# Nanobody variants against a Wenyingzhuangia nucleoid-associated protein

The starting design is a nanobody (VHH) that sits against a largely helical surface of nucleoid-associated protein AXE80_03660 from Wenyingzhuangia, using all three CDR loops and part of its framework.

Target sequence: MFGDMSKMMSQLQDAKKNVEEAKLRLNDILIESNSGNGLINITITASKQVKKIDVNENLLSDKEALEDYLILALNEAITKADKIQEQEMAIAAKKGMDFGL

Starting design: QLQLVETGGGLVKPGGSLRLSCVVSGFTSSANLDAWVRQAPGKELEWVSDITDVIDSIDYADSVKGRFTISTDNAKNTLYLQMSSLKPEDTAVYYCARIQISSPSLGVYWGQGTQVTVSS

Folding the sequences together gives this model.
Amino acid sequence: MFGDMSKMMSQLQDAKKNVEEAKLRLNDILIESNSGNGLINITITASKQVKKIDVNENLLSDKEALEDYLILALNEAITKADKIQEQEMAIAAKKGMDFGL
Amino acid sequence: QLQLVETGGGLVKPGGSLRLSCVVSGFTSSANLDAWVRQAPGKELEWVSDITDVIDSIDYADSVKGRFTISTDNAKNTLYLQMSSLKPEDTAVYYCARIQISSPSLGVYWGQGTQVTVSS
Repeated sequence: MFGDMSKMMSQLQDAKKNVEEAKLRLNDILIESNSGNGLINITITASKQVKKIDVNENLLSDKEALEDYLILALNEAITKADKIQEQEMAIAAKKGMDFGL
Repeated sequence: QLQLVETGGGLVKPGGSLRLSCVVSGFTSSANLDAWVRQAPGKELEWVSDITDVIDSIDYADSVKGRFTISTDNAKNTLYLQMSSLKPEDTAVYYCARIQISSPSLGVYWGQGTQVTVSS
């Protein structure tokens, strides 16, 4: 009984280790978003580090449009990052469980 | 605190069916990997099946493909294993497990098991 719990814990700890390693790789996954038909382009990592914001000069004379499109592009990028984080962690967790394929 | 409780085990004849349930109570997460693992007498733990809605993935061990079906009912926070065409080799203690994938940390939880005995 005690030995059986220890083996189960070991297999689940392997899944945890794989997920923690996948978290480190999120820094290398780039996500792009845009708004205003390409007037704003944003690049972030799957770990939600902003790498680039590219704003078309045509928006500089329209503060309200600039602010609205920036919010849309940022929120889209963050949503994509959350989805990719969960997907990568789920894939890693499955590999850490002993799934004899 | 998250708790997993397995039910539905018992004694069944070869060729019979059972449905195992795993009720999850406590704090729930939207992103989980749920699994069934079993241990036959004198043998090592064997992964049976897993399911996650995060990537719409279901996988089975070769020994149970076509006979067992894993599913979830999120409204009842319950994981199921429908077992059909049972064989004496399926005799084991069956455990459910959950890996919570939600940020900021990975939670790993398992139940105390339910006995399945397939015997004439």

Numbering runs sequentially along each chain and follows no antibody scheme. Binder framework residues Leu45, Tyr95 and Trp110 gather around target Met8, while CDR3 covers target Leu12, Val19, Met89 and Met97. CDR1 and CDR2 line the target helix from Glu86 onward, where binder Asp50, Ser57 and Asp59 converge on target Lys94.

All structures and outcomes here are computed predictions, with no assay behind them. Each candidate is built from and compared with the baseline, the best design so far.

## 1. D50M and V54Y

Together, D50M and V54Y are predicted to weaken binding. Methionine cannot keep binder Asp50's salt bridge to target Lys94, and tyrosine adds bulk beside target Glu86, Gln87 and Ala90. Either could be responsible, and the candidate has no reliable pose to inspect.

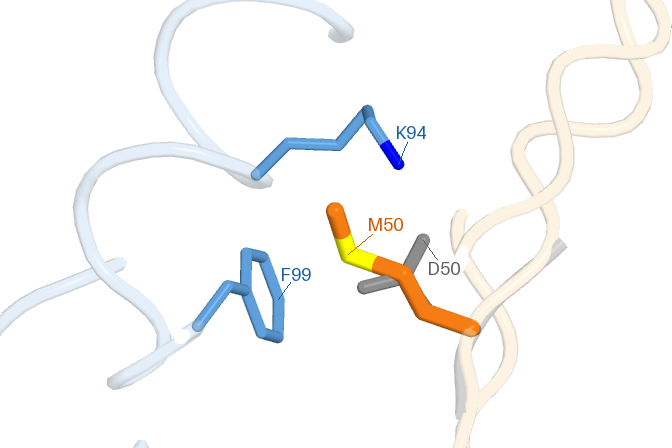
D50M laid onto the earlier design's pose, with the old side chain gray, the new one orange, and target Lys94 and Phe99 blue. Dashes in these pictures mark polar contacts in a single prediction; some don't hold up in repeat predictions, and the text doesn't count them.

## 2. A31V and D50N

A31V with D50N is expected to give a stronger binder and becomes the baseline. In CDR1, valine keeps the contact with target Glu86 and also reaches Ala90. In CDR2, asparagine trades the salt bridge for packing against target Phe99. The pose shifts, bringing binder Trp47 onto target Met8 and Met97, so broader nonpolar contact may explain the gain.

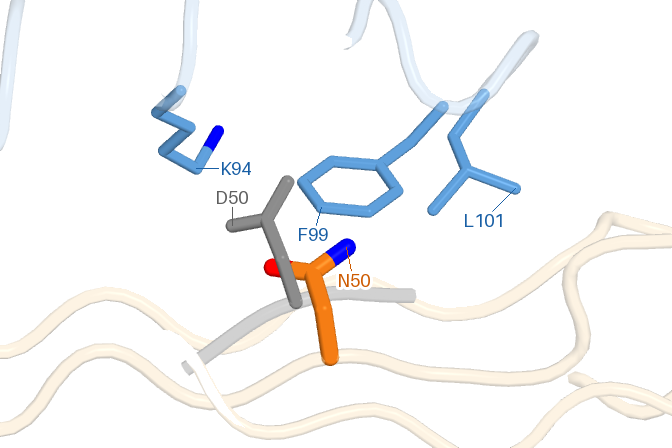
D50N beside target Lys94, Phe99 and Leu101.

## 3. N50S and I55V

The CDR2 swaps N50S and I55V are predicted to destabilize the complex greatly. Both shorten side chains, one facing target Phe99 and the other target Gln87 and Ile91. They may leave gaps, although the binder's placement is too uncertain to show this.

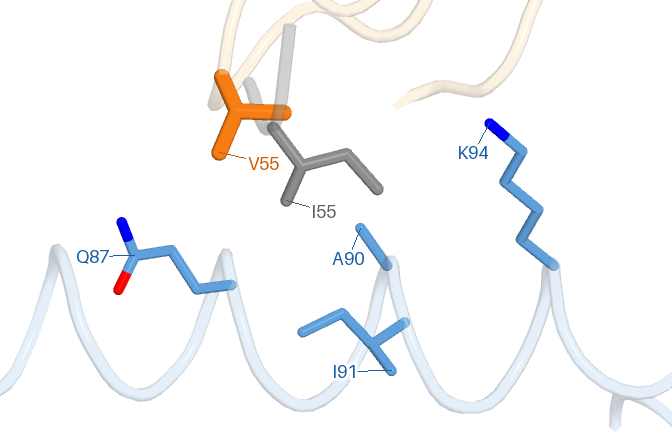
I55V with target Gln87, Ala90, Ile91 and Lys94.

## 4. S105W and V108Y

Predicted binding is essentially unchanged by S105W and V108Y, and neither is kept. Binder position 105 has no lasting contact before or after. The tyrosine reaches beyond target Leu12 to Met8 and Met97, but binder Trp47 loses those same partners, suggesting that packing is merely redistributed.

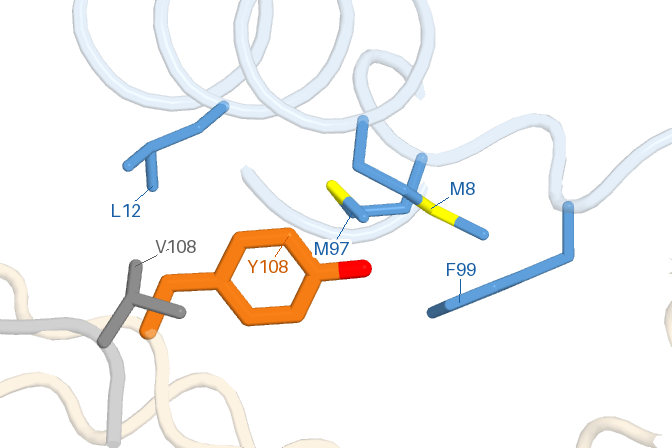
V108Y among target Met8, Leu12, Met97 and Phe99.

## 5. L33W

L33W alone is expected to make a much weaker binder. The CDR1 leucine rests against target Ala93 and Lys94, and with tryptophan no dependable pose emerges. The large, rigid ring probably fits poorly against this helix.

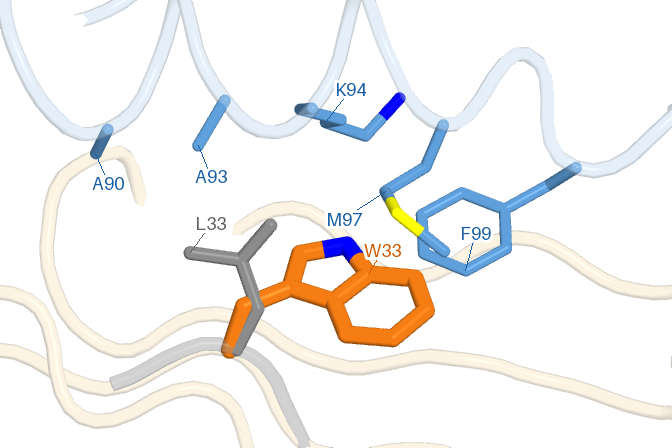
L33W laid onto the earlier design's pose, near target Ala93, Lys94 and Met97.

## 6. S30T and D59N

Pairing S30T with D59N is predicted to weaken binding sharply. In the baseline, binder Ser30 hydrogen-bonds to target Glu86, while binder Asp59 forms a salt bridge with target Lys94 and touches Leu101. Asparagine keeps the shape but drops the charge, a plausible cause, though the pose is unresolved and threonine may contribute.

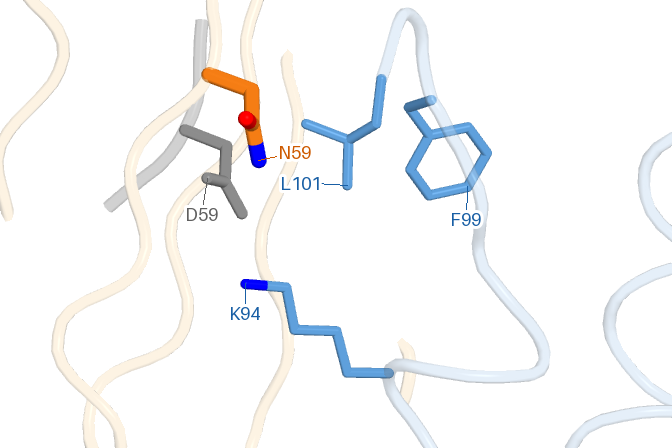
D59N near target Lys94, Phe99 and Leu101.

## 7. D59Y and G107L

A much weaker binder is expected from D59Y with G107L. Tyrosine cannot form the salt bridge to target Lys94. Binder Gly107 has no regular target partner, but leucine could restrict the CDR3 backbone. No convincing pose is available to separate these effects.

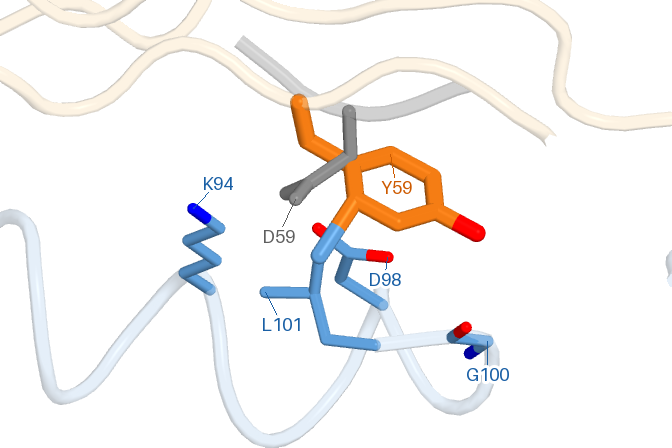
D59Y with target Lys94, Asp98, Gly100 and Leu101.

## 8. D59Y and P104E

D59Y, now with P104E, is predicted to destabilize the complex severely, again leaving the pose uncertain. Binder Pro104 only grazes target Lys23, so losing the negative charge beside target Lys94 is the likelier cause.

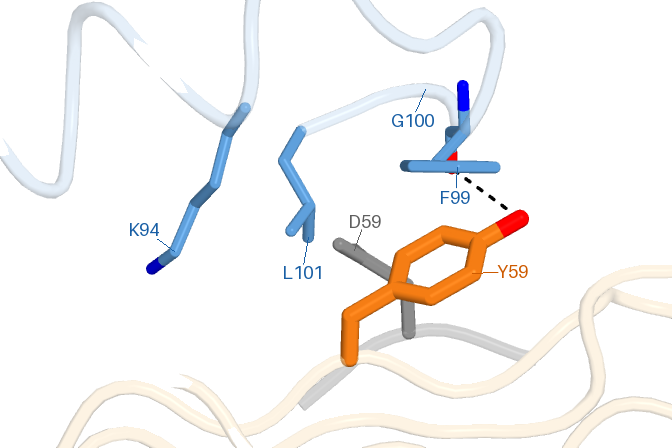
D59Y beside target Lys94, Phe99, Gly100 and Leu101.

## 9. V31Y and L33Q

With V31Y and L33Q, predicted binding is far weaker. Tyrosine may crowd target Glu86 and Ala90, where valine fits, while glutamine puts a polar amide where leucine meets target Ala93 and Lys94. Both explanations rest on the old contacts, as this candidate cannot be placed reliably.

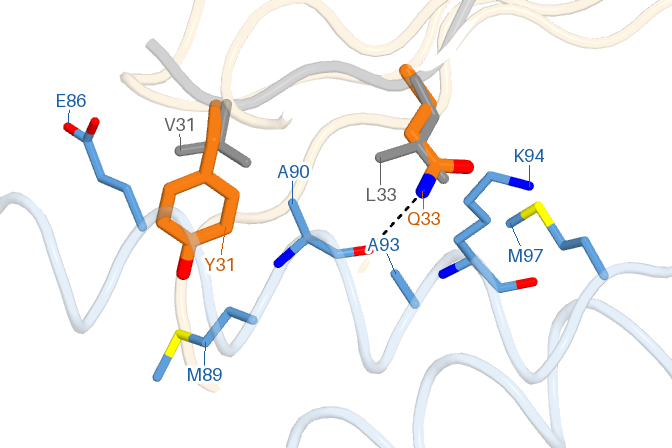
L33Q and V31Y along target Glu86, Ala90, Ala93 and Lys94.

## 10. S57T and D59S

S57T plus D59S is predicted to weaken binding greatly. Binder Ser57 only brushes target Lys94, whereas binder Asp59 pairs with its charge. No clear pose forms, which fits a need for that salt bridge, although the Asp59 swap again has a companion.

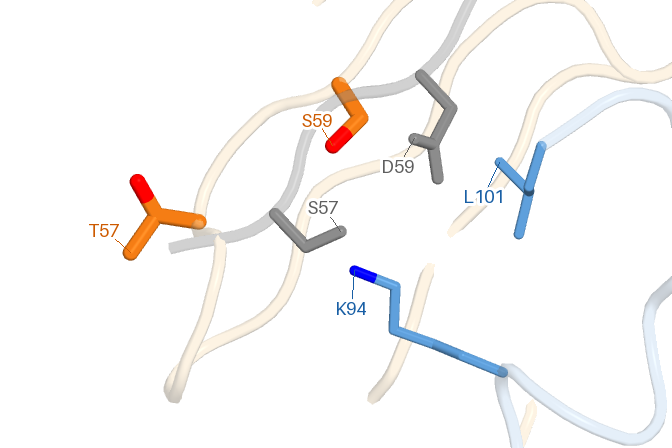
D59S and S57T near target Lys94 and Leu101.

## 11. S57G and S103D

The candidate carrying S57G and S103D is expected to be a far weaker binder and has no settled pose. The original serines make only glancing contact with target Lys94 and Lys23, respectively, so the contacts do not explain a loss this large.

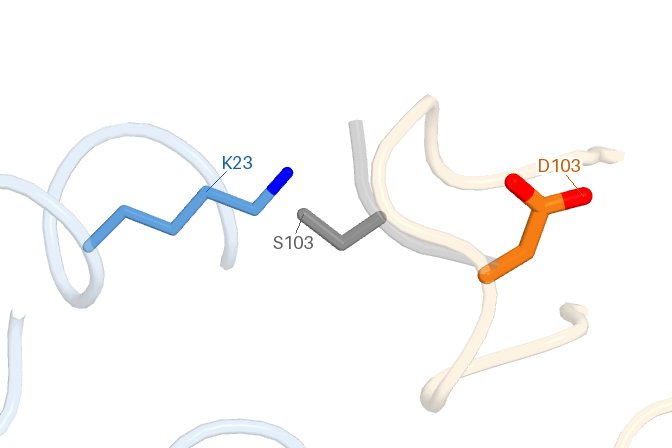
S103D beside target Lys23.

## 12. L33Y and V54N

Combining L33Y and V54N is predicted to destabilize the complex heavily. An aromatic ring replaces leucine against target Ala93 and Lys94, and a polar amide replaces valine against target Glu86. The new arrangement is uncertain, but poor ring fit would agree with candidate 5.

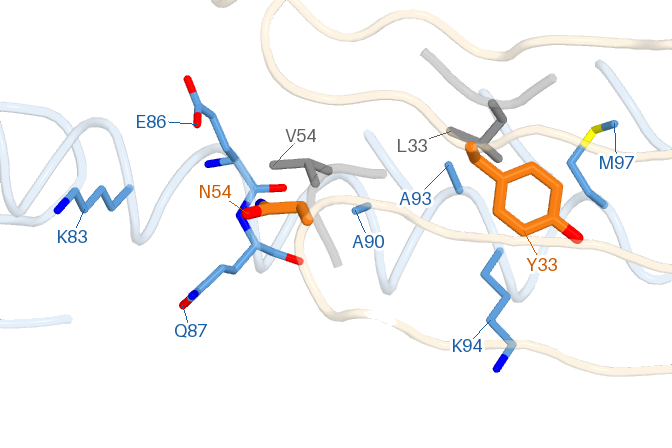
L33Y and V54N along target Glu86, Ala90, Ala93 and Lys94.

## 13. P104T

P104T leaves predicted binding about level, so the baseline stays. Threonine gives up proline's faint contact with target Lys23. Binder Ser103 gains a backbone hydrogen bond to that lysine while binder Leu106 loses target Ala15, changes that may cancel.

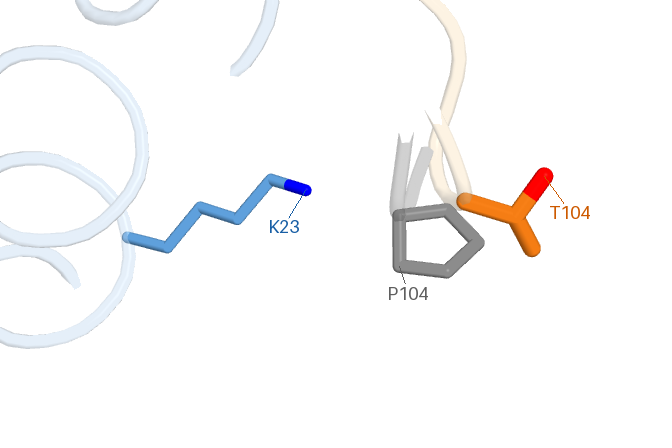
P104T next to target Lys23.

## 14. I99N and S103G

The CDR3 swaps I99N and S103G are expected to yield a much weaker binder. Asparagine is a poor substitute for isoleucine against the nonpolar target Met97, and glycine may loosen the loop near target Lys23. Without a trustworthy pose, both remain possible causes.

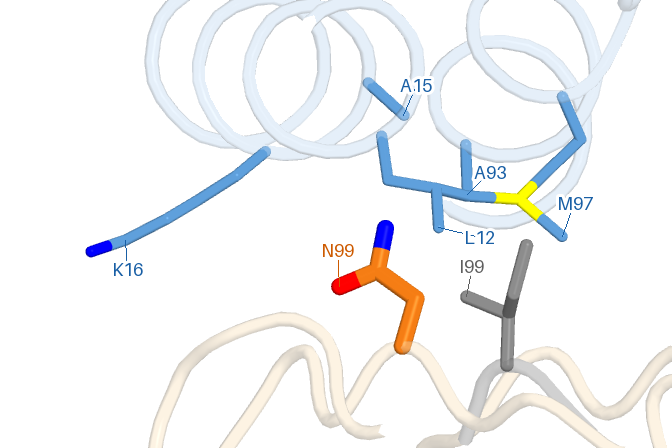
I99N among target Leu12, Ala15, Ala93 and Met97.

## 15. N50D and P104E

N50D with P104E makes little difference to predicted stability and is not carried forward. Aspartate regains the salt bridge to target Lys94 while still touching Phe99, and glutamate finds no steady partner. Binder Leu45 and Trp47 lose target Met8, perhaps offsetting the added charge pair.

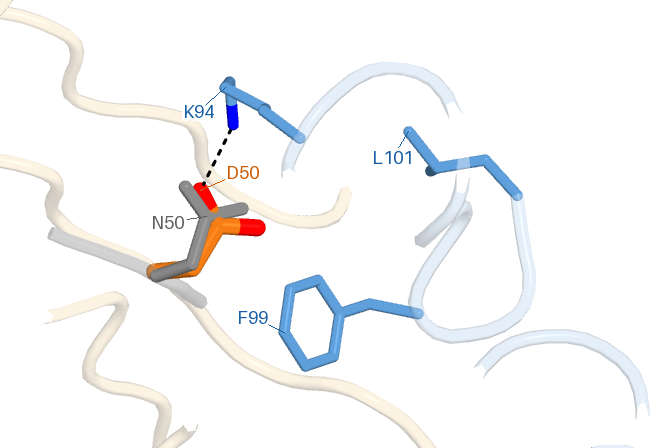
N50D with target Lys94, Phe99 and Leu101.

## 16. S103M and L106F

S103M and L106F are predicted to strengthen binding, and both enter the baseline. Methionine lies against target Lys23, which serine hardly reached. Phenylalanine keeps target Ala15 and Val19 and adds Lys16. Lysine's long hydrocarbon stem plausibly suits these larger nonpolar side chains. Elsewhere, binder Trp47 gains target Leu12, and binder Asn50 hydrogen-bonds to target Lys94.

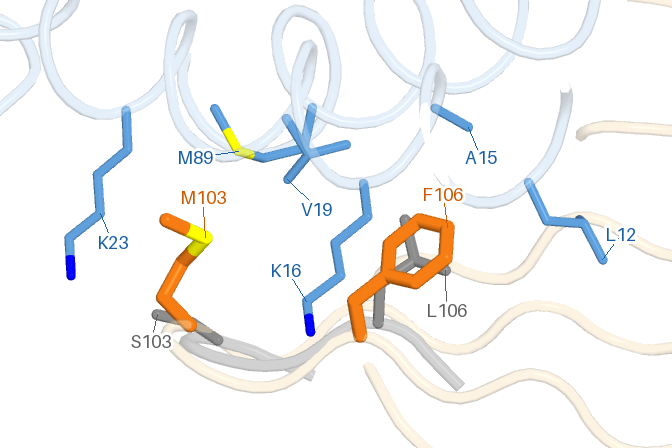
L106F and S103M along target Ala15, Lys16, Val19 and Lys23.

## 17. L33Y

On its own, L33Y is predicted to weaken binding greatly. Leucine touches target Lys94 in this baseline, and tyrosine adds target Ala93 and Met97. However, binder Trp47 loses target Leu12, and binder Asn50 loses its hydrogen bond to target Lys94. The ring may win local contact at the expense of the surrounding fit.

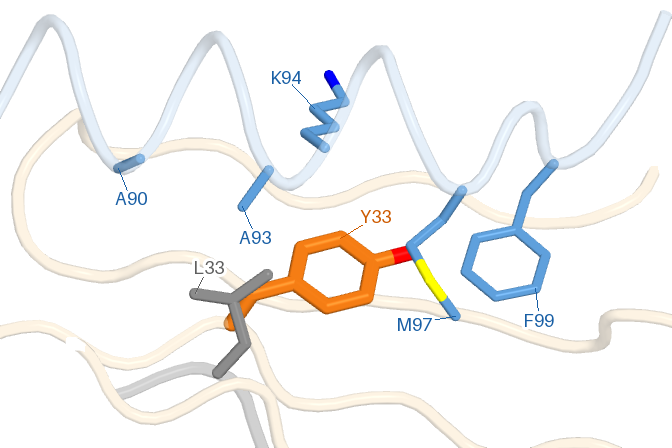
L33Y against target Ala93, Lys94 and Met97.

## 18. P104T

Applied to the current baseline, P104T is predicted to stabilize the complex greatly and is kept. Threonine, like proline, only skims target Lys23, but binder Ser102 and Met103 both gain backbone hydrogen bonds to it. Binder Asp59 also picks up target Phe99. Removing proline's constraint may let the loop settle. The swap was neutral in candidate 13, so its benefit appears to depend on binder Met103, Phe106 or both.

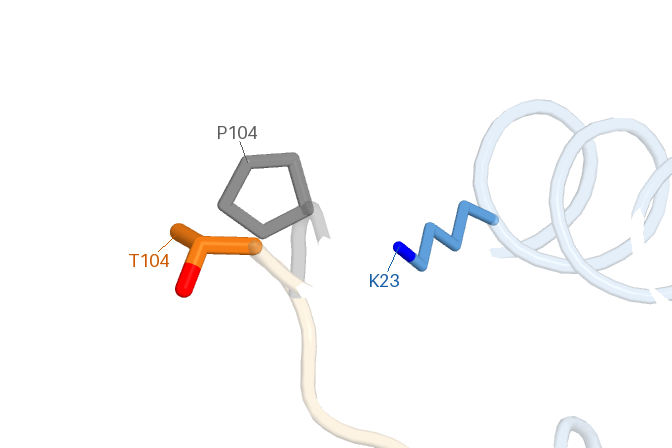
P104T beside target Lys23.

## 19. V31A and N50D

V31A and N50D, which restore the starting residues, are expected to give a weaker binder, and the baseline stands. Alanine no longer reaches target Ala90. Aspartate turns the hydrogen bond with target Lys94 into a salt bridge, but binder Leu33, Val37 and Trp47 lose target Met97, Met8 and Leu12, respectively. The lost packing seems to outweigh the charge pair.

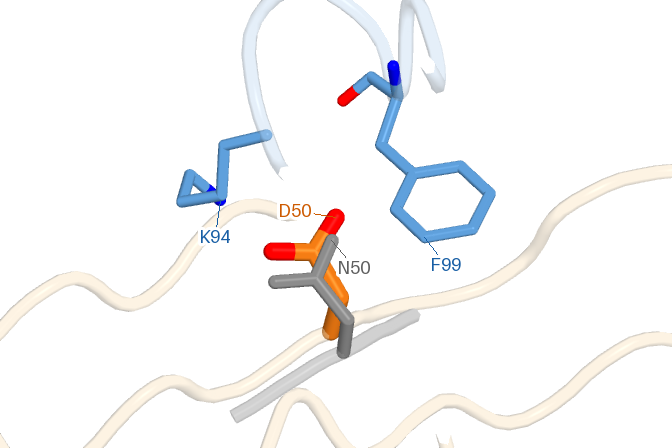
N50D near target Lys94 and Phe99.

## The best design

Candidate 18 is best overall. It carries A31V, D50N, S103M, P104T and L106F, and is expected to be a far stronger binder than the start, with a confidently modelled interface.

Final sequence: QLQLVETGGGLVKPGGSLRLSCVVSGFTSSVNLDAWVRQAPGKELEWVSNITDVIDSIDYADSVKGRFTISTDNAKNTLYLQMSSLKPEDTAVYYCARIQISMTSFGVYWGQGTQVTVSS

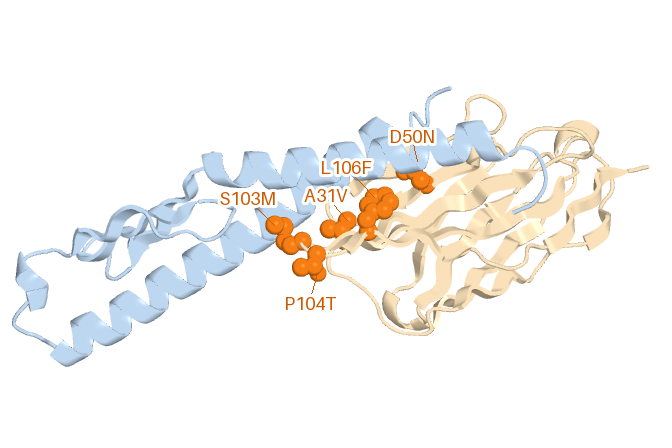
The whole final complex, with the target pale blue, the binder pale orange and side chains that differ from the start as orange spheres.

## What this target wants from a binder

The predictions favor broad nonpolar coverage. Binder Val37, Leu45, Trp47 and Trp110 surround target Met8, while binder Ile99, Ile101 and Val108 cover target Leu12, Val19, Met89 and Met97. In CDR3, the larger Met103 and Phe106 are favored as a pair, and alongside them Thr104 supports backbone hydrogen bonding to target Lys23.

Target Lys94 is the main polar anchor, best served by an acidic binder Asp59 with hydrogen bonds from Asn50 and Ser57. A second acid at binder position 50 shows no clear advantage. Along the same target helix, the predictions favor the binder's aliphatic Val31, Leu33 and Ile55.

The clearest thing to avoid is a large aromatic at binder position 33. Paired swaps also argue against removing the charge at 59, shortening 50 and 55 together, or making 99 polar. Added contacts look most useful when the packing around them survives.